The starting design is an 82-residue minibinder with no reliable placement on its target, a cupin-superfamily mannose-6-phosphate isomerase from Acidobacteriaceae. Every structure and outcome here comes from prediction, and none from experiment.

Target sequence: MIQTKPISLEAAASALPELWSPRILGQVNDQYIKVARVEGVFPWHTHDHEDEMFLVLRGALTIGRSEADGGPVTLQPGEFFVVPAGLHHNTSADVETWIALIETTTTLHTGTTVLSQTRSIEEQLG

Starting design: SNIEELYDAFLLFLFELTMNAKEPEERKAYVRISREFEKAARELMKSGDVSEEEFQRFEMQYMQRAIRVMEEFEAKRKREQQ

Predicted starting complex, target first:
């Protein structure tokens, strides 16, 4: 599908109806461009085969990692961080935070853990 | 002992409460409990001297707080349906 108009990441994020429910906005090769609204603490998980990029649009996001993996990092607006495949992590936000994600077309936001909030690719496309 | 598994499981439980909260104030209360638990648990686990039993007692305090929030908002919803 060819994109015909620009997409505002912030406008798309502001329009999301649910927390922790990524929405696919576009695709470059085998990578989706997604946005999400987040607040609270997301469960620890691992993506066995997928790298995952987080970019903060508004608020602040903490990506938790073990001390052996370097400990937590906190992203401010305009900053990004790539969590490599296989790295056990969580994410948390003290206030409502808007993020963009770049990750493969196979990625589920809950990783290998199935939750009530796990969304299929069809659901993420809306 | 699997303290990390207990930690991950309880965070998951709090996340499910947060996502299933029917009112914004209820959700914010679970968010606060989740963040406080996550920070305190990480500090406790860094010490390296915590038994599984001690960690479960620590978790129980946060569980009781979550239950009190849940009961408060269930009672409020019940009154509002009258």
């Amino acid at each position: 599908m060819i994109q015909t108009k620009p997409i505002s990441l912030e406008a798309a994020a502001s329009a999301l109806p649910e927390l922790w429910s990524p929405r696919i906005l576009g695709q470059v090769n085998d990578q989706y461009i997604k946005v999400a609204r987040v607040e609270g603490v997301f469960p620890w998980h691992t993506h066995d085969h997928e790298d995952e990029m987080f970019l903060v649009l508004r608020g602040a996001l903490t990506i938790g990692r073990s001390e052996a993996d370097g400990g937590p990092v906190t992203l401010q607006p305009g900053e990004f961080f790539v969590v490599p495949a296989g790295l056990h992590h969580n994410t948390s936000a003290d206030v409502e935070t808007w993020i963009a994600l770049i990750e493969t077309t196979t990625t589920l936001h809950t990783g290998t853990t199935v939750l009530s909030q796990t969304r299929s690719i069809e659901e993420q496309l809306g | 002992s699997n303290i990390e598994e207990l930690y991950d499981a309880f965070l998951l439980f709090l996340f499910e409460l947060t996502m299933n909260a029917k009112e914004p104030e209820e959700r914010k209360a679970y968010v606060r409990i989740s963040r406080e638990f996550e920070k305190a648990a990480r500090e406790l686990m860094k010490s390296g001297d915590v038994s599984e039993e001690e960690f479960q007692r620590f978790e129980m305090q946060y569980m009781q707080r979550a239950i009190r929030v849940m009961e408060e908002f269930e009672a409020k919803r019940k009154r509002e349906q009258q």

Each mutant is made from the best design so far and compared with it. Edited residues always belong to the binder, and the residues they contact belong to the target.

D8N replaces Asp8 in helix 1, whose contacts cannot be assigned while the binder's position is uncertain. Predicted binding after D8N is stronger, and the edit is carried forward. The binder now takes a defined position, with Asn8 resting against target Trp44 and hydrogen bonding to its backbone. A neutral amide probably suits this spot because it can donate a hydrogen bond and costs less to bury than a carboxylate.

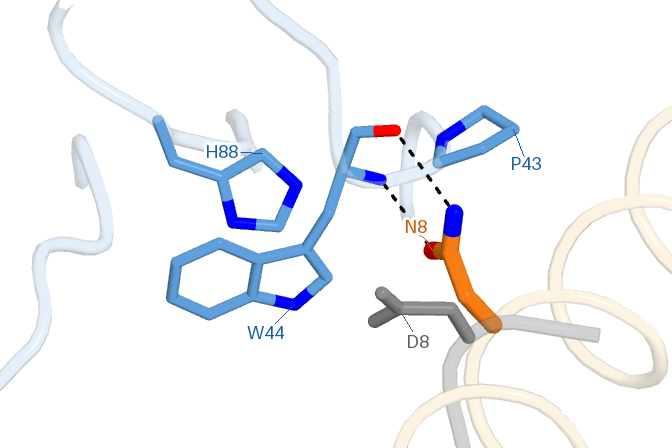
D8N near target Pro43, Trp44 and His88, with the old side chain in gray, the new one in orange and target residues in blue. Dashes in these pictures mark polar contacts in a single prediction; some don't hold up in repeat predictions, and the text doesn't count them.

V31Y and R42Q come together in helix 2, where Val31 lies against target Glu39 and Gly40 and Arg42 only grazes Trp44. Relative to the best design so far, the pair makes a poorer predicted binder and is dropped. Tyr31 reaches target Leu19 and Trp20, hydrogen bonding to the latter, while Gln42 has no lasting contact. The binder shifts, gaining contacts along helix 1 but losing those of Leu11 and Glu38 with target Val41 and of Arg35 with target Asp94. The tyrosine may be too large for the valine's place, though R42Q could contribute.

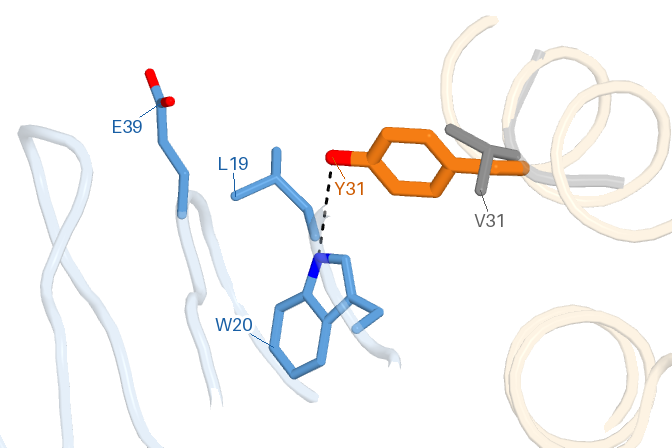
V31Y with target Leu19, Trp20 and Glu39, the old binder overlaid on the new pose.

N20F and R27K replace Asn20 in helix 1, which brushes target Gln117, and Arg27 in helix 2, which leans on target Leu19. Under these edits, predicted affinity goes down, and neither is kept. Phe20 settles against Gln117, and Lys27 retains Leu19 while adding a salt bridge to target Glu18. These added contacts do not explain the decline.

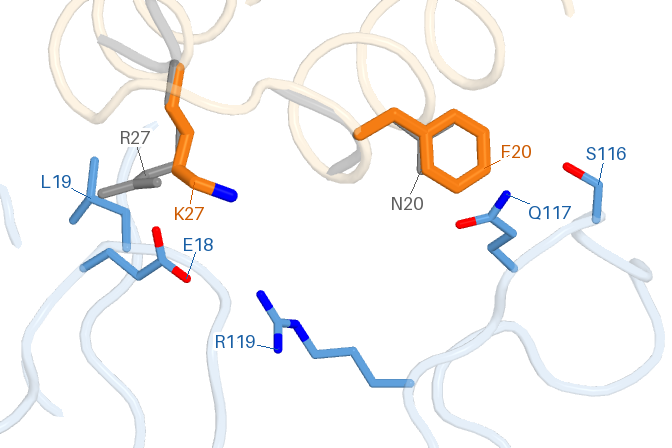
R27K and N20F with target Glu18, Leu19 and Gln117, the old binder overlaid on the new pose.

R35Q changes Arg35 in helix 2, which contacts target Asp94 and hydrogen bonds to its backbone. The edit greatly destabilizes the modelled complex, so Arg35 stays. The mutant cannot be placed reliably. Glutamine is shorter and uncharged, which suggests that reach, positive charge or both matter beside this acidic residue.

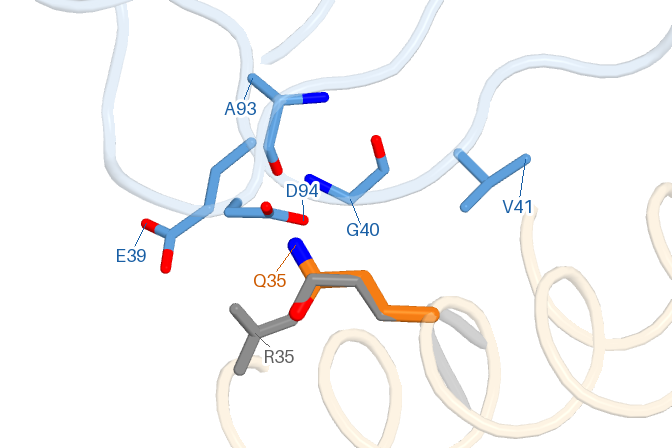
R35Q overlaid on the earlier pose, near target Glu39, Val41 and Asp94.

N8I and F15S alter helix 1, where Asn8 bonds to the backbone of target Trp44 and Phe15 nestles against target Trp20, Phe42 and Pro43. Predicted binding after the pair is much weaker, and both are discarded. No dependable arrangement emerges. Isoleucine's side chain cannot hydrogen bond and serine cannot cover an aromatic patch, so either edit could be responsible.

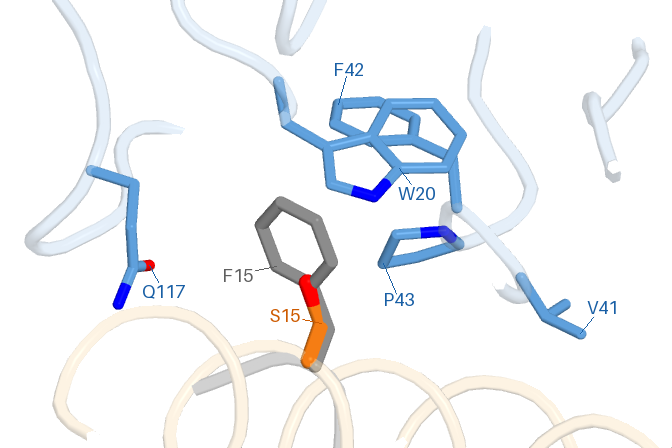
F15S overlaid on the earlier pose, near target Trp20, Phe42 and Pro43.

E38A trims Glu38, a helix 2 residue lying against target Val41. Compared with the best design so far, the mutant is a poorer predicted binder and is set aside. Ala38 still touches Val41, so the contacts offer no clear explanation. A longer side chain may simply cover the valine better.

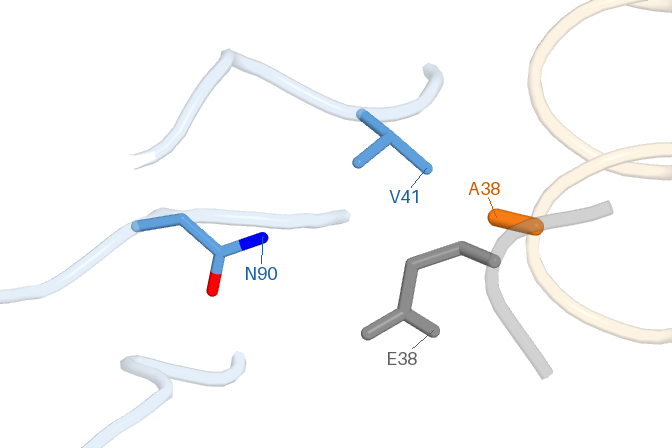
E38A beside target Val41 and Asn90.

R27V puts a short, branched residue where Arg27 meets target Leu19. Under R27V, computed affinity falls sharply, and arginine is retained. The binder no longer has a well-defined position. Valine is hydrophobic enough to suit a leucine, so the loss more likely reflects missing length or charge, or valine's lower preference for helices.

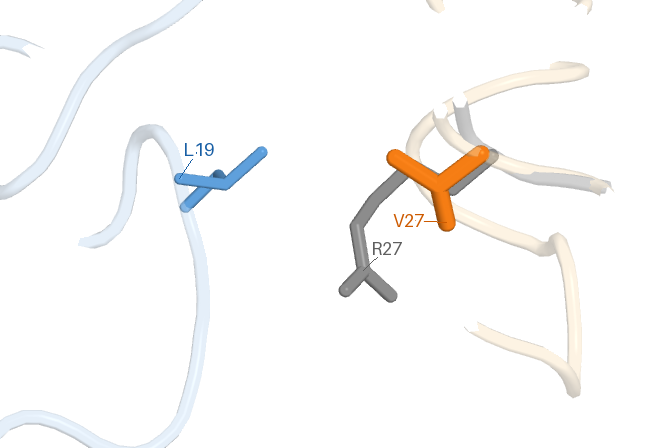
R27V overlaid on the earlier pose, beside target Leu19.

N8V and L12W replace Asn8, the partner of target Trp44, and Leu12, which sits one helical turn along against target Pro43 and Leu115. Together they strongly destabilize the predicted complex and are dropped. The binder's placement becomes uncertain. As with N8I, the amide is gone, but again there is a second edit, and the bulky tryptophan may crowd the interface.

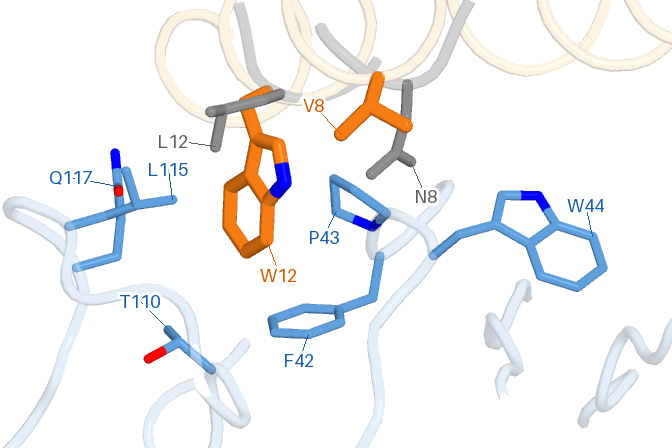
L12W and N8V with target Pro43, Trp44 and Leu115.

V31K places a lysine where Val31 meets target Glu39 and Gly40. Binding after V31K is predicted to be far weaker, so Val31 remains. Despite the nearby acid, the mutant finds no reliable fit. Together with the mutant carrying V31Y, this suggests that the close approach to the target's glycine needs a compact side chain.

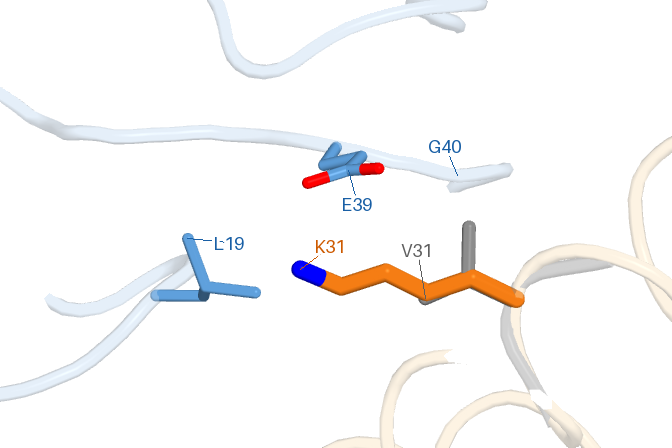
V31K overlaid on the earlier pose, near target Leu19, Glu39 and Gly40.

L11N changes Leu11, the helix 1 residue resting on target Val41. Relative to the best design so far, it makes a poorer predicted binder and is not kept. The arrangement is too uncertain to assign contacts to Asn11. A small polar amide probably cannot replace the hydrophobic contact between leucine and valine.

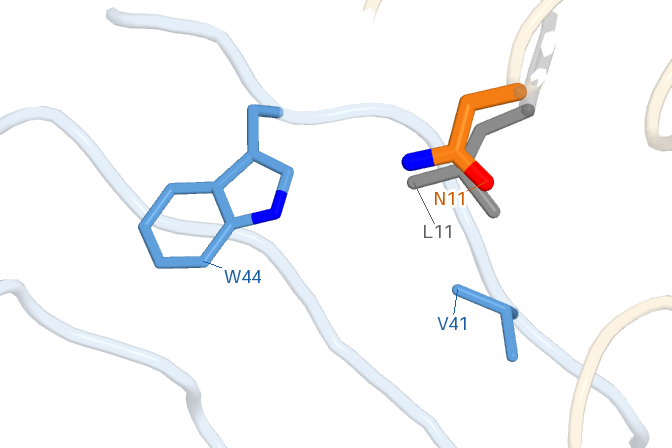
L11N beside target Val41 and Trp44.

L11M exchanges the same leucine on target Val41 for a longer, flexible hydrophobic residue. Under L11M, expected affinity goes down, and Leu11 stays. Met11 touches target Val41 and Pro43, and the binder moves. Arg27 gains a salt bridge to target Glu39 and Arg35 a hydrogen bond to target Ser92, but Asn8 leaves target Trp44 and Glu38 leaves Val41. The new interactions apparently do not repay those lost.

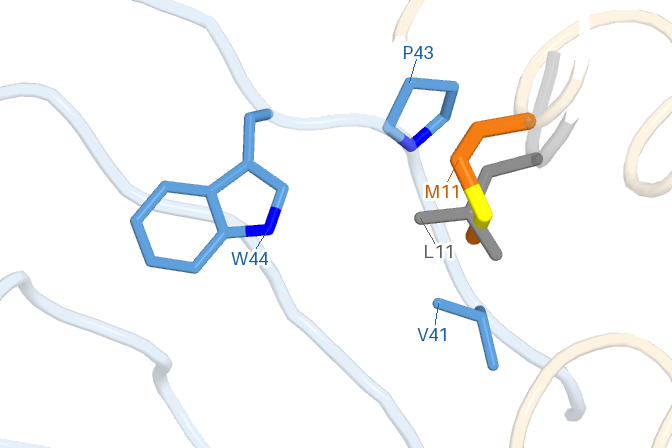
L11M among target Val41, Pro43 and Trp44.

L11A and R35K edit Leu11, on target Val41, and Arg35, on target Asp94. The pair destabilizes the modelled complex and is discarded. Ala11 only skims target Pro43. Lys35 keeps the bond to the Asp94 backbone, touches target Gly40 and forms a salt bridge with target Glu39. The binder shifts and Asn8 again loses target Trp44. The resemblance to L11M hints that leucine holds helix 1 in position, although the two edits are not separated.

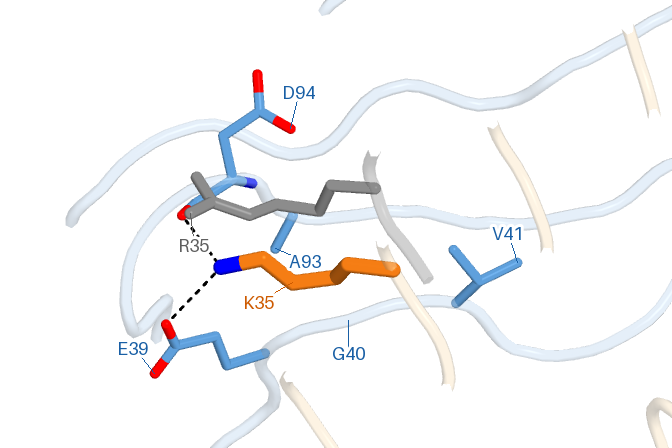
R35K with target Glu39, Gly40 and Asp94.

F15Y adds a hydroxyl to Phe15, the ring set against target Trp20, Phe42 and Pro43. Predicted binding after F15Y is much weaker, and phenylalanine is retained. The mutant has no trustworthy placement. This patch probably offers the hydroxyl neither room nor a hydrogen-bond partner, and the earlier mutant carrying F15S is also consistent with a need for a nonpolar ring.

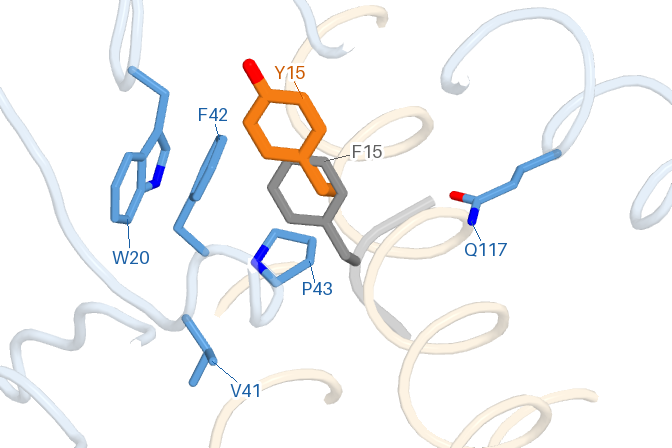
F15Y overlaid on the earlier pose, near target Trp20, Phe42 and Pro43.

M19Q and E38Q replace Met19 in helix 1, which touches target Leu19, Trp20 and Gln117, and Glu38, which lies on target Val41. Relative to the best design so far, the pair makes a better predicted binder, and both edits are carried forward. Gln19 keeps Trp20 and Gln117 but gives up Leu19. Gln38 keeps Val41 and adds a hydrogen bond to target Asn90. That bond, made without shortening the side chain as E38A does, is a plausible source of the gain, but neither edit is tested alone.

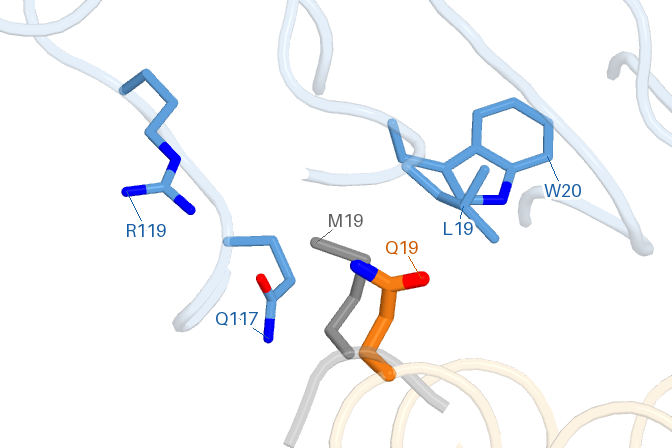
M19Q with target Leu19, Trp20 and Gln117.

R27M substitutes a long, neutral side chain for Arg27 on target Leu19. Under R27M, predicted affinity drops steeply, and the edit is rejected. Met27 still touches Leu19, yet the binder shifts. Glu16 gains contact with target Leu115 and Arg35 a salt bridge to target Glu39, while Phe15 loses target Gln117 and Gln19 loses target Trp20. Taken with R27V, this suggests that hydrophobic contact is not enough and that arginine's charged head matters. Lysine, tried only alongside N20F, is not shown to be a substitute.

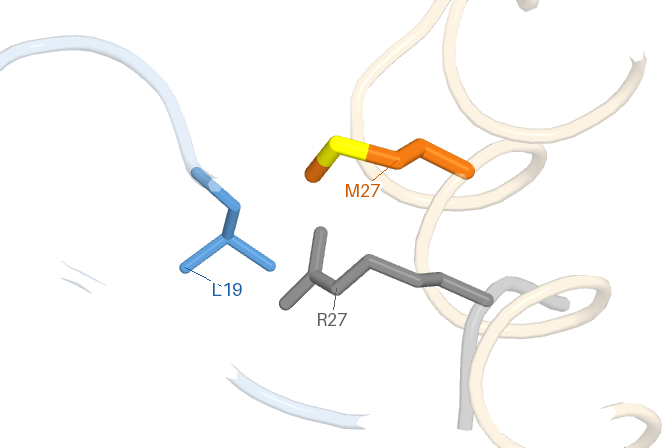
R27M beside target Leu19.

K46H changes Lys46, a helix 2 residue with no persistent target contact. The edit leaves the predicted complex essentially unchanged and is not adopted. His46 also finds no steady partner, so the position probably contributes little to the interface.

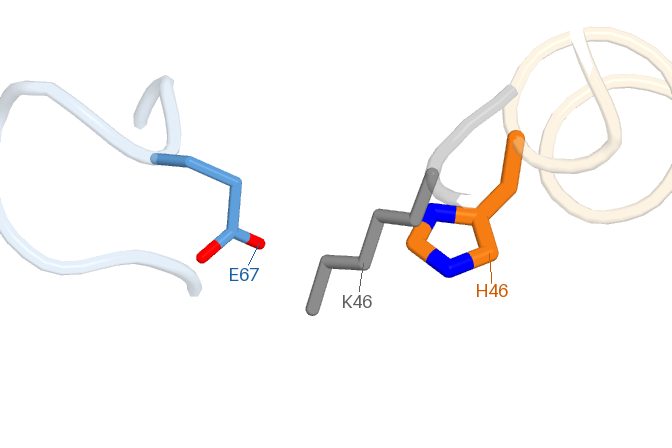
K46H with target Glu67.

Y7N replaces Tyr7 in helix 1, which lightly touches target Trp44. Predicted binding after Y7N is stronger, and the edit is carried forward. Asn7 makes similarly faint contact with Trp44, while far from the edit Arg27 gains a salt bridge to target Glu39. The local contacts do not explain the gain, although removing the ring may let the binder settle a little differently.

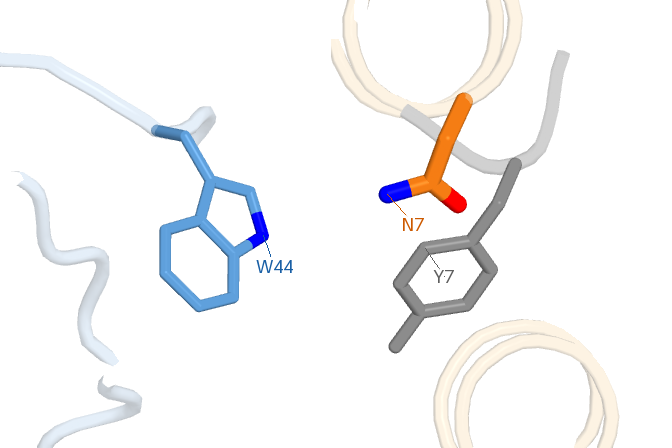
Y7N beside target Trp44.

The best design overall carries Y7N, D8N, M19Q and E38Q. It is predicted to bind far better than the starting design, and its interface is modelled with confidence.

Final design: SNIEELNNAFLLFLFELTQNAKEPEERKAYVRISREFQKAARELMKSGDVSEEEFQRFEMQYMQRAIRVMEEFEAKRKREQQ

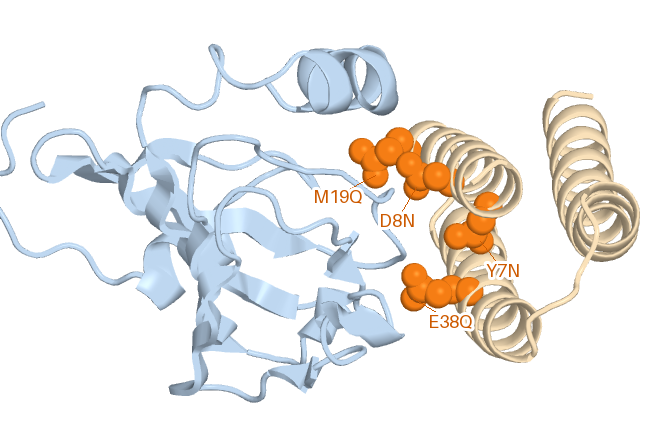
The whole final complex, with the target in pale blue, the binder in pale orange and the side chains that differ from the start as orange spheres.

The predictions favor a binder that lays two helices across the target's loop from Glu39 to Trp44 and the nearby Leu19 and Trp20. On helix 1, they favor asparagine at position 8 to hydrogen bond with the Trp44 backbone, leucine at 11 on target Val41, and phenylalanine at 15 against target Trp20, Phe42 and Pro43. Leu12 on Pro43 and Gln19 on Trp20 complete that face, though neither position is varied alone. At the edge, position 7 does better with asparagine than with tyrosine.

On helix 2, the predictions favor long, positive arginines at position 27, meeting target Leu19 and Glu39, and at 35, meeting target Asp94. Between them, compact Val31 fits against target Glu39 and Gly40, and Ser34, which is never varied, touches target Val41. Glutamine at 38 covers Val41 and, in the final complex, hydrogen bonds to target Asn90 and Ser92.

The edits to avoid, on these predictions, are those that neutralize either arginine, enlarge Val31, add a hydroxyl to Phe15 or reshape Leu11, and probably any that remove the amide at position 8. Extra contacts alone are a poor guide, since mutants that gain a salt bridge while pulling Asn8 away from target Trp44 are still predicted to bind more weakly.